This is a computational redesign of an antibody Fv against the stage 0 sporulation protein A homolog from Natranaerobius.

Target sequence: MKGRILVVDDQAGIRMLIKEVLELESHQVETVSTGEDFFNLLKQDDYDFMIVDLLLPGYAGSELLTELNKYASLSKAMVISGIGCPETREKVKKQGVADYMEKPFDLQTLKEKVQRSLEQITA

Starting antibody, heavy chain (H:) and light chain (L:), each numbered sequentially from its first residue: VH: EVQLVESGGGLVQPGGSLRLSCAASGFTYSDYMSHWVRQAPGKGLEWVASIFTELGRTSYADSVKGRFTISADTSKNTAYLQMNSLRAEDTAVYYCARDDFYNSDTRDTLYWGQGTLVTVSS VL: DIQMTQSPSSLSASVGDRVTITCRASQSVYYGVAWYQQKPGKAPKLLIYSNSSLQSGVPSRFSGSRSGTDFTLTISSLQPEDFATYYCQQESDLKWTFGQGTKVEIK

Every structure and every binding outcome described here was computed, not measured in a laboratory.

Trial 1 combined two changes to the starting design, H:Y102F + L:L94F. Together they were predicted to destabilize the complex with the target, by a plain margin. H:Tyr102 sits in CDR-H3, where it had packed against the target's Ile14, Pro104 and Phe105. L:Leu94, in CDR-L3, had rested on the target's Met16. The model did not place either new phenylalanine with confidence, so their contacts can't be read. The first change only removes a hydroxyl, while the second puts a bulkier ring where a leucine had fitted. Either could have caused the loss, and this trial can't separate them. The starting design remained the baseline.

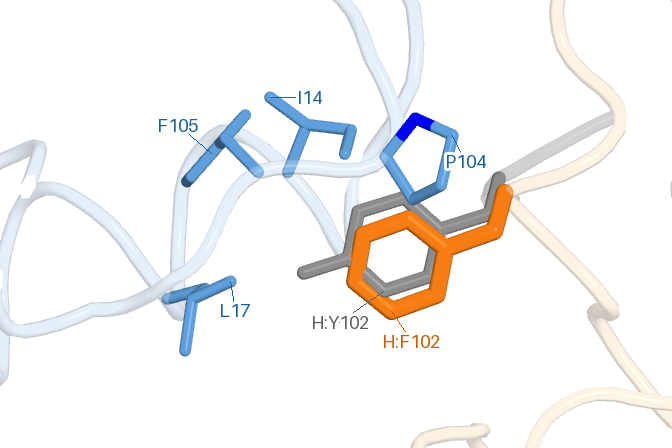
H:Y102F in close-up, with the old side chain in gray, the new one in orange and the target's Ile14, Leu17, Pro104 and Phe105 in blue. Dashes in these pictures mark polar contacts in a single prediction; a bond that most other predictions lack is treated as absent in the text.

Trial 2 made one change, H:R57P. Taken on its own, it appeared in the predictions to disfavor binding, and by a large margin. H:Arg57 lies in CDR-H2, where it had packed against the target's Glu20 and formed a salt bridge with it. Proline has no charge and only a short, rigid side chain, so it can't replace that salt bridge, which probably accounts for much of the damage. The variant's own pose was uncertain. The baseline kept its arginine.

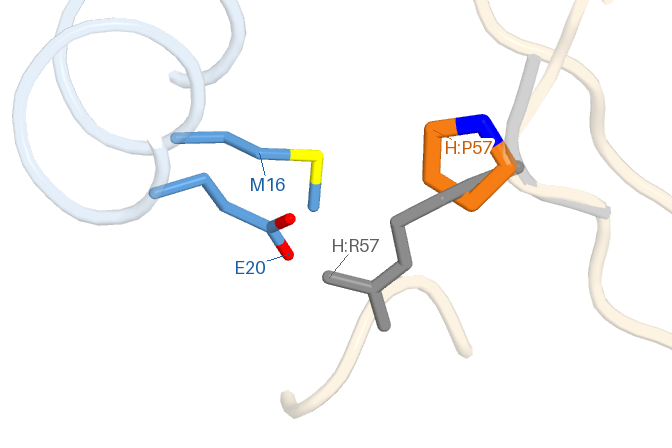
H:R57P laid onto the earlier design's pose, with the target's Met16 and Glu20.

Trial 3 made the change H:D99E, at the start of CDR-H3. Introducing it was predicted to raise binding to the target, by a plain margin. The aspartate had no steady contact with the target, and the longer glutamate only grazed the target's Ala12. Other contacts shifted too: L:Tyr30 now packed against the target's Val32 and Leu41, while H:Tyr29 lost its contact with Pro104 and L:Tyr31 lost a backbone hydrogen bond to Ser33. The two acids carry the same charge, and these mixed contacts don't clearly explain the gain. H:Glu99 was carried forward into the new baseline.

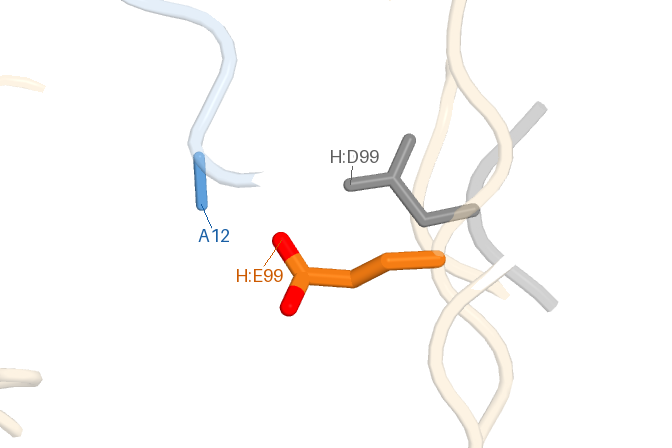
H:D99E in close-up, with the target's Ala12.

Trial 4 returned to CDR-H3 with H:Y102V. It was predicted to leave the stability of the complex about the same. In the baseline, H:Tyr102 packed against the target's Ile14, Lys103 and Pro104. The much smaller valine lost all three and only brushed Gln11. H:Arg107 also lost its packing against the target's Leu55 and its hydrogen bond to that residue's backbone. In partial exchange, H:Asn103 moved onto Pro104. That may have softened the loss, though the contacts alone would have suggested a worse result. The tyrosine stayed in the baseline.

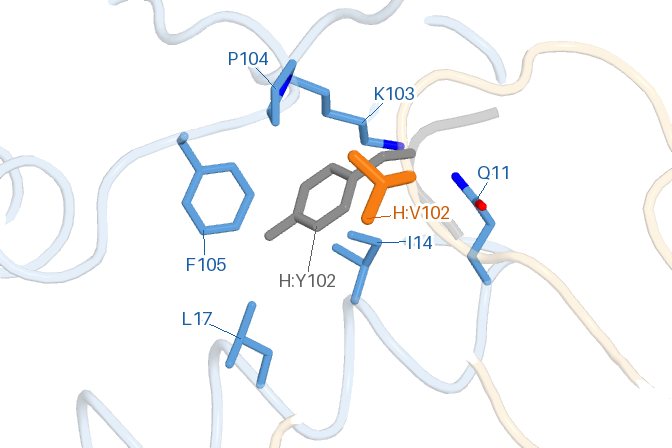
H:Y102V in close-up, with the target's Gln11, Ile14, Leu17, Lys103, Pro104 and Phe105.

Trial 5 tested H:F52I in CDR-H2. Taken on its own, this change appeared in the predictions to disfavor binding strongly. H:Phe52 had packed against the target's Gly13 and Met16. Isoleucine is also hydrophobic, but it is smaller and branches right beside the backbone, so it may not have filled the same space. The model gave no trustworthy placement for it, so that remains an inference. The baseline was unchanged.

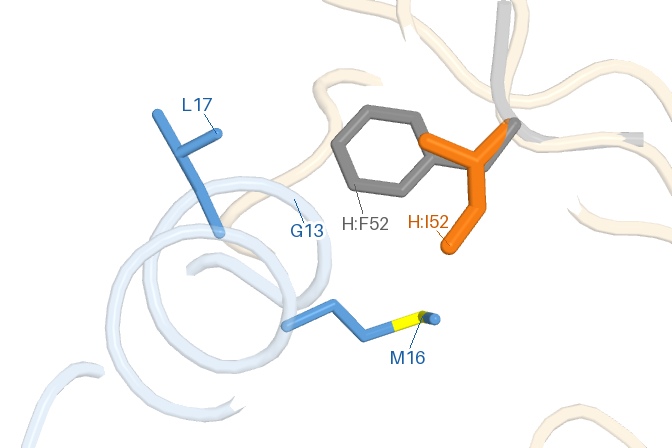
H:F52I laid onto the earlier design's pose, with the target's Gly13, Met16 and Leu17.

Trial 6 moved to the light chain with L:S53F, in CDR-L2. Introducing it was predicted to raise binding to the target, again by a plain margin. The small, polar serine had only grazed the target's Pro57. Phenylalanine packed against both Pro57 and Gly58, and H:Ser104 gained a contact with the target's Ile83. A broad aromatic ring resting on proline and glycine probably buries more nonpolar surface than serine could. The baseline now carried H:Glu99 and L:Phe53.

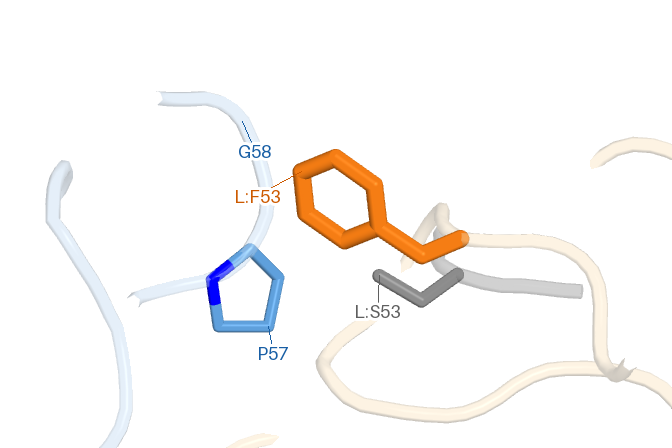
L:S53F in close-up, with the target's Pro57 and Gly58.

Trial 7 paired H:R57I + L:Y31W. Together they were predicted to destabilize the complex heavily. H:Arg57 again held the salt bridge with the target's Glu20, which an uncharged isoleucine can't form. L:Tyr31, in CDR-L1, packed against the target's Arg15, Thr31, Val32 and Ser33 and also hydrogen-bonded to Thr31. Tryptophan is larger and lacks tyrosine's hydroxyl. Both replacements lacked a confident pose, and the shares of the blame can't be divided from this trial. Neither change was kept.

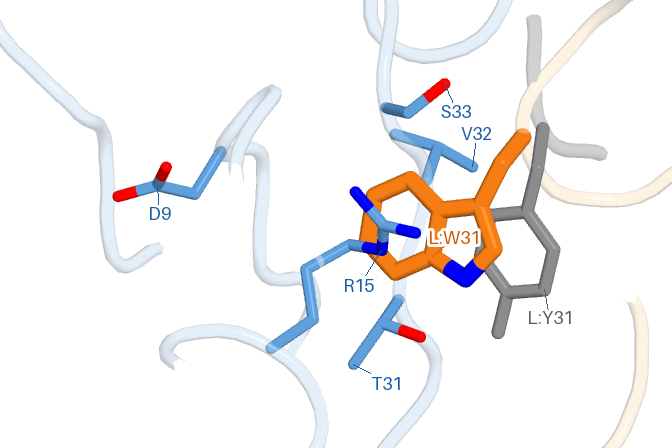
L:Y31W laid onto the earlier design's pose, with the target's Asp9, Arg15, Thr31, Val32 and Ser33.

Trial 8 made a small change in CDR-L3, L:E91D. Taken on its own, it appeared in the predictions to disfavor binding, by a plain margin. L:Glu91 formed a salt bridge with the target's Arg15. Aspartate has the same charge on a side chain one carbon shorter, and it only skimmed Arg15 and Ala12, with no salt bridge. The shorter reach is the likely reason. The glutamate stayed in the baseline.

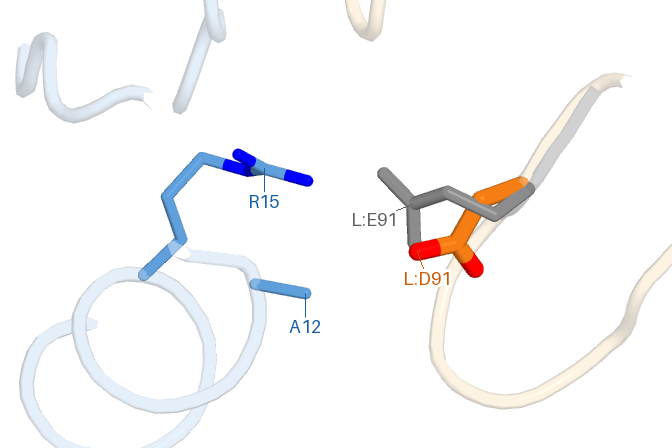
L:E91D in close-up, with the target's Ala12 and Arg15.

Trial 9 tested L:N51L, in CDR-L2. Introducing it was predicted to lower binding to the target, by a plain margin. L:Asn51 had made only a glancing contact with the target's Thr34. Leucine kept that and added an equally light touch on Glu36, while H:Met33 gained packing against Gly13. Nothing in this list of contacts explains a loss. One possibility is that a greasy side chain is poorly suited to a place beside a polar threonine and a charged glutamate. The baseline kept its asparagine.

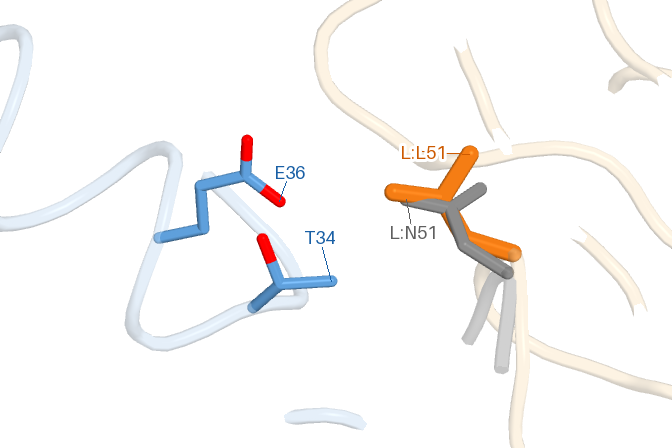
L:N51L in close-up, with the target's Thr34 and Glu36.

Trial 10 changed the CDR-L1 tyrosine alone, with L:Y31L. It was predicted to destabilize the complex by a large margin. Leucine still packed against the target's Arg15, but the contacts with Thr31, Val32 and Ser33 disappeared, as did the hydrogen bond to Thr31. Leucine has neither the ring nor the hydroxyl of tyrosine, so the loss of both packing and hydrogen bonding fits the result. L:Tyr31 remained in the baseline.

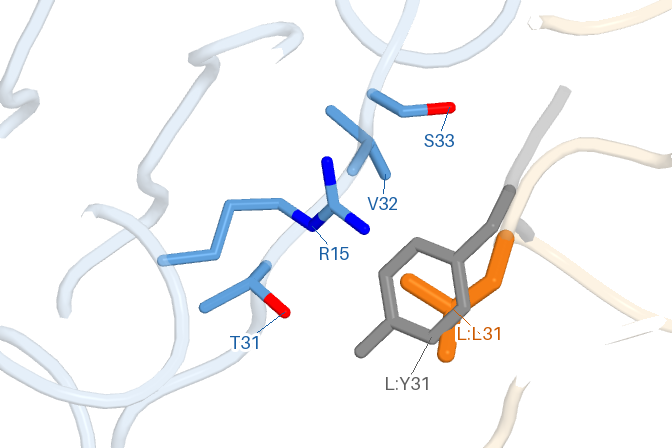
L:Y31L in close-up, with the target's Arg15, Thr31, Val32 and Ser33.

Trial 11 made H:Y102F by itself. Taken on its own, the change appeared in the predictions to be roughly neutral for binding. Phenylalanine stayed packed against the target's Ile14 and Pro104, exchanging Lys103 for Phe105, while H:Ser104 lost its contact with Ile83. The ring was kept and only the hydroxyl was lost, which suggests that the hydroxyl mattered little. This also casts some suspicion on L:L94F for the loss in trial 1, though the two trials started from different baselines. The tyrosine was retained.

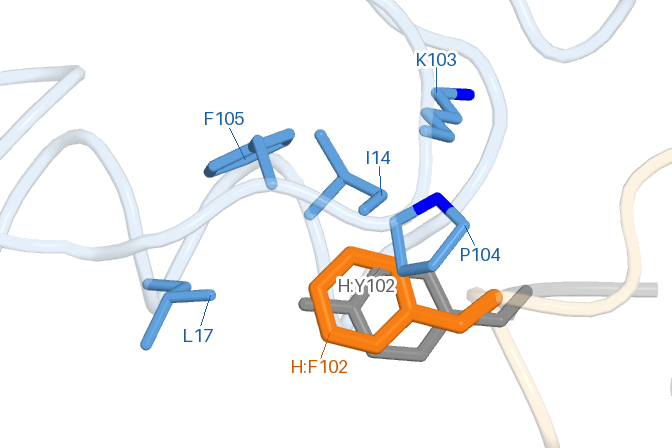
H:Y102F in close-up, with the target's Ile14, Leu17, Lys103, Pro104 and Phe105.

Trial 12 tested H:Y29M in CDR-H1. Introducing it was predicted to leave binding to the target about the same. H:Tyr29 had only light contact with the target's Ile83 and Pro104, and methionine had no steady contact at all. Meanwhile, H:Phe101 gained packing against the target's Leu17. With so little contact to lose at position 29, a neutral outcome is unsurprising. The baseline did not change.

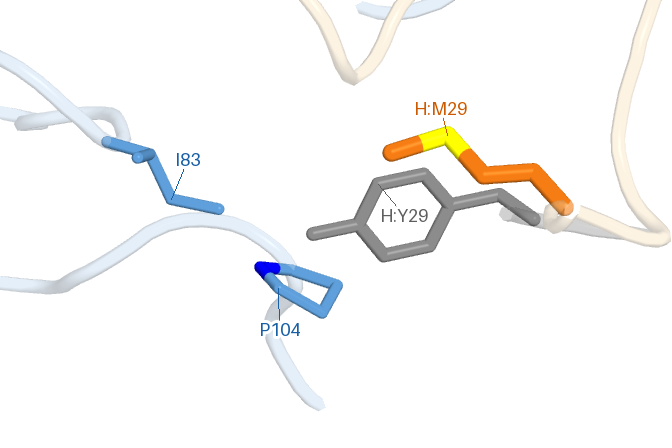
H:Y29M in close-up, with the target's Ile83 and Pro104.

Trial 13 combined H:F52L + H:Y102W. Together they were predicted to stabilize the complex with the target, by a plain margin. H:Leu52 kept the phenylalanine's packing against the target's Met16 and Leu17 but gave up Gly13, which H:Met33 picked up. H:Trp102 covered Ile14, Leu17, Lys103, Pro104 and Phe105, more than the tyrosine had. H:Glu54 gained Leu107 and H:Phe101 gained Leu17, while H:Ser104 lost its packing and hydrogen bond to Ile83. The larger aromatic surface of tryptophan may have helped, but no trial separates the two changes. Both joined H:Glu99 and L:Phe53 in the new baseline.

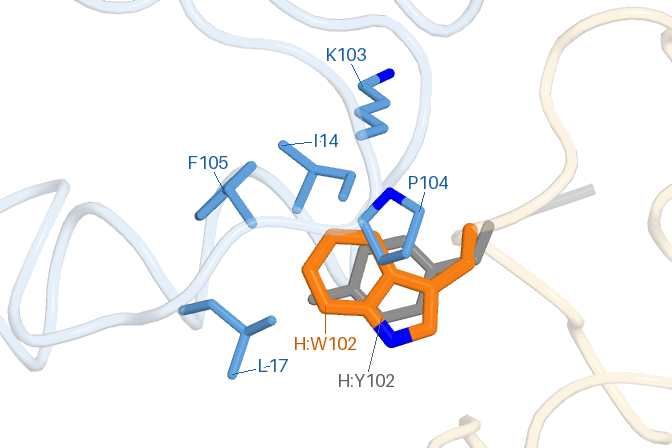
H:Y102W in close-up, with the target's Ile14, Leu17, Lys103, Pro104 and Phe105.

Trial 14 paired H:E54I + H:D108N. Taken together, they appeared in the predictions to be about neutral for binding. H:Glu54, in CDR-H2, had packed against the target's Leu17 and Leu107. Isoleucine kept only Leu17, and both H:Leu52 and H:Phe101 lost their contacts with that leucine. H:Asp108, in CDR-H3, had no steady contact before or after its change. A hydrophobic side chain suits leucine neighbors, which may have offset the lost packing. Neither change was carried forward.

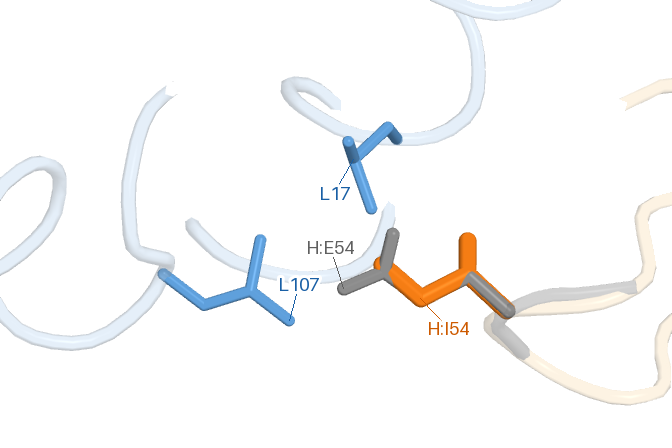
H:E54I in close-up, with the target's Leu17 and Leu107.

Trial 15 tested L:Y49N, at a framework position just before CDR-L2. Introducing it was predicted to lower binding to the target, by a plain margin. L:Tyr49 had packed against the target's Pro57. Asparagine made no steady contact, and the neighboring L:Phe53 lost its hold on Gly58. A small polar side chain is a poor substitute for an aromatic ring against proline, which probably explains the drop. The tyrosine stayed.

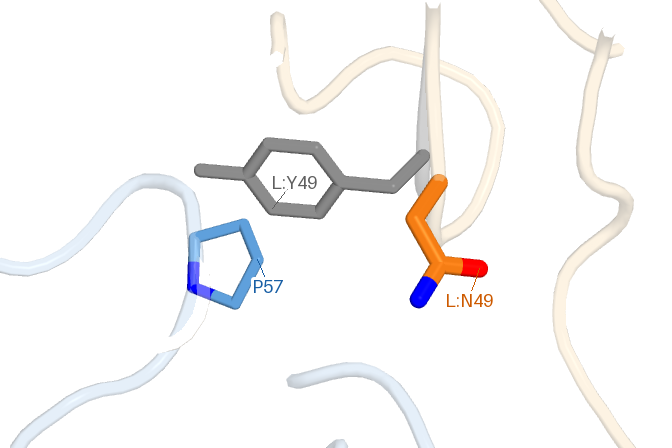
L:Y49N in close-up, with the target's Pro57.

Trial 16 combined H:E54I + L:E91D. Together they were predicted to leave the stability of the complex about the same. This time H:Ile54 kept both Leu17 and Leu107. L:Asp91 again lost the salt bridge with the target's Arg15, leaving light touches on Arg15 and Ala12. H:Leu52 and H:Phe101 lost their packing against Leu17, and L:Tyr31 lost its packing against Thr31. The contacts suggest a loss that the prediction did not show. H:Ile54 may have compensated, but the pair can't settle that. The baseline stood.

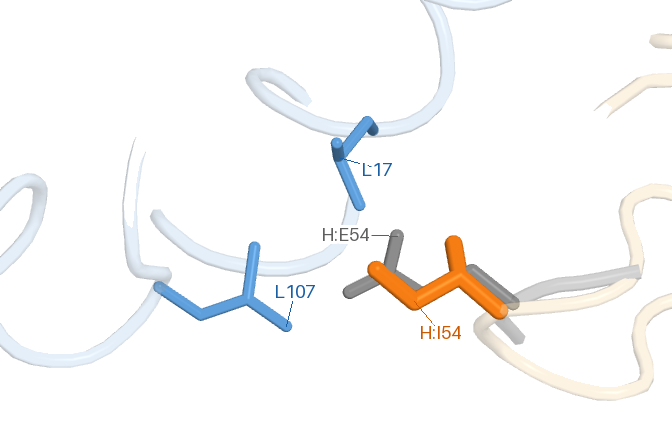
H:E54I in close-up, with the target's Leu17 and Leu107.

The best design overall was therefore the one from trial 13, carrying H:D99E, L:S53F, H:F52L and H:Y102W. It was predicted to bind far better than the starting antibody, with a confidently modelled interface.

Final design, heavy and light chains: VH: EVQLVESGGGLVQPGGSLRLSCAASGFTYSDYMSHWVRQAPGKGLEWVASILTELGRTSYADSVKGRFTISADTSKNTAYLQMNSLRAEDTAVYYCAREDFWNSDTRDTLYWGQGTLVTVSS VL: DIQMTQSPSSLSASVGDRVTITCRASQSVYYGVAWYQQKPGKAPKLLIYSNSFLQSGVPSRFSGSRSGTDFTLTISSLQPEDFATYYCQQESDLKWTFGQGTKVEIK

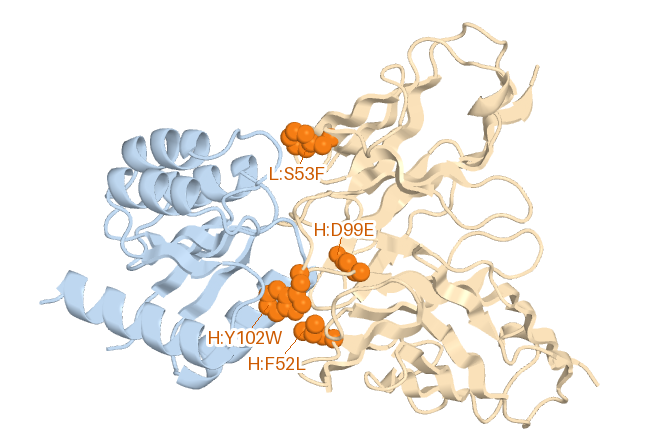
The whole final complex, with the target in pale blue, the binder in pale orange and the side chains that differ from the start as orange spheres.

The predictions favor a binder that matches each part of this surface with a different kind of side chain. Position H:57 needs a positive charge facing the target's Glu20: proline there was heavily penalized, and isoleucine appeared in a pair that fared just as badly. Position L:31 needs tyrosine, which both packs and hydrogen-bonds around Thr31. Leucine alone was strongly disfavored, and tryptophan was part of that same failed pair.

Around the target's Pro57 and Gly58, the predictions favor aromatic rings at L:49 and L:53. Near Ile14, Met16 and Leu17, they favor hydrophobic side chains whose shape fits. At H:52, isoleucine was strongly disfavored, while leucine was accepted alongside H:Trp102. Position H:102 tolerated phenylalanine and valine, and tryptophan came with a gain that it shares with H:Leu52.

Some lessons are less firm. Glutamate at L:91 can pair with Arg15, and shortening it was costly alone but not alongside H:E54I. Glutamate was favored over aspartate at H:99 for no clear reason. H:29 tolerated methionine, and H:54 tolerated isoleucine in both pairs tried. What the predictions advise against is removing the charge at H:57, replacing L:Tyr31, putting a small polar residue at L:49 or leucine at L:51, and, more tentatively, placing a bulkier ring at L:94.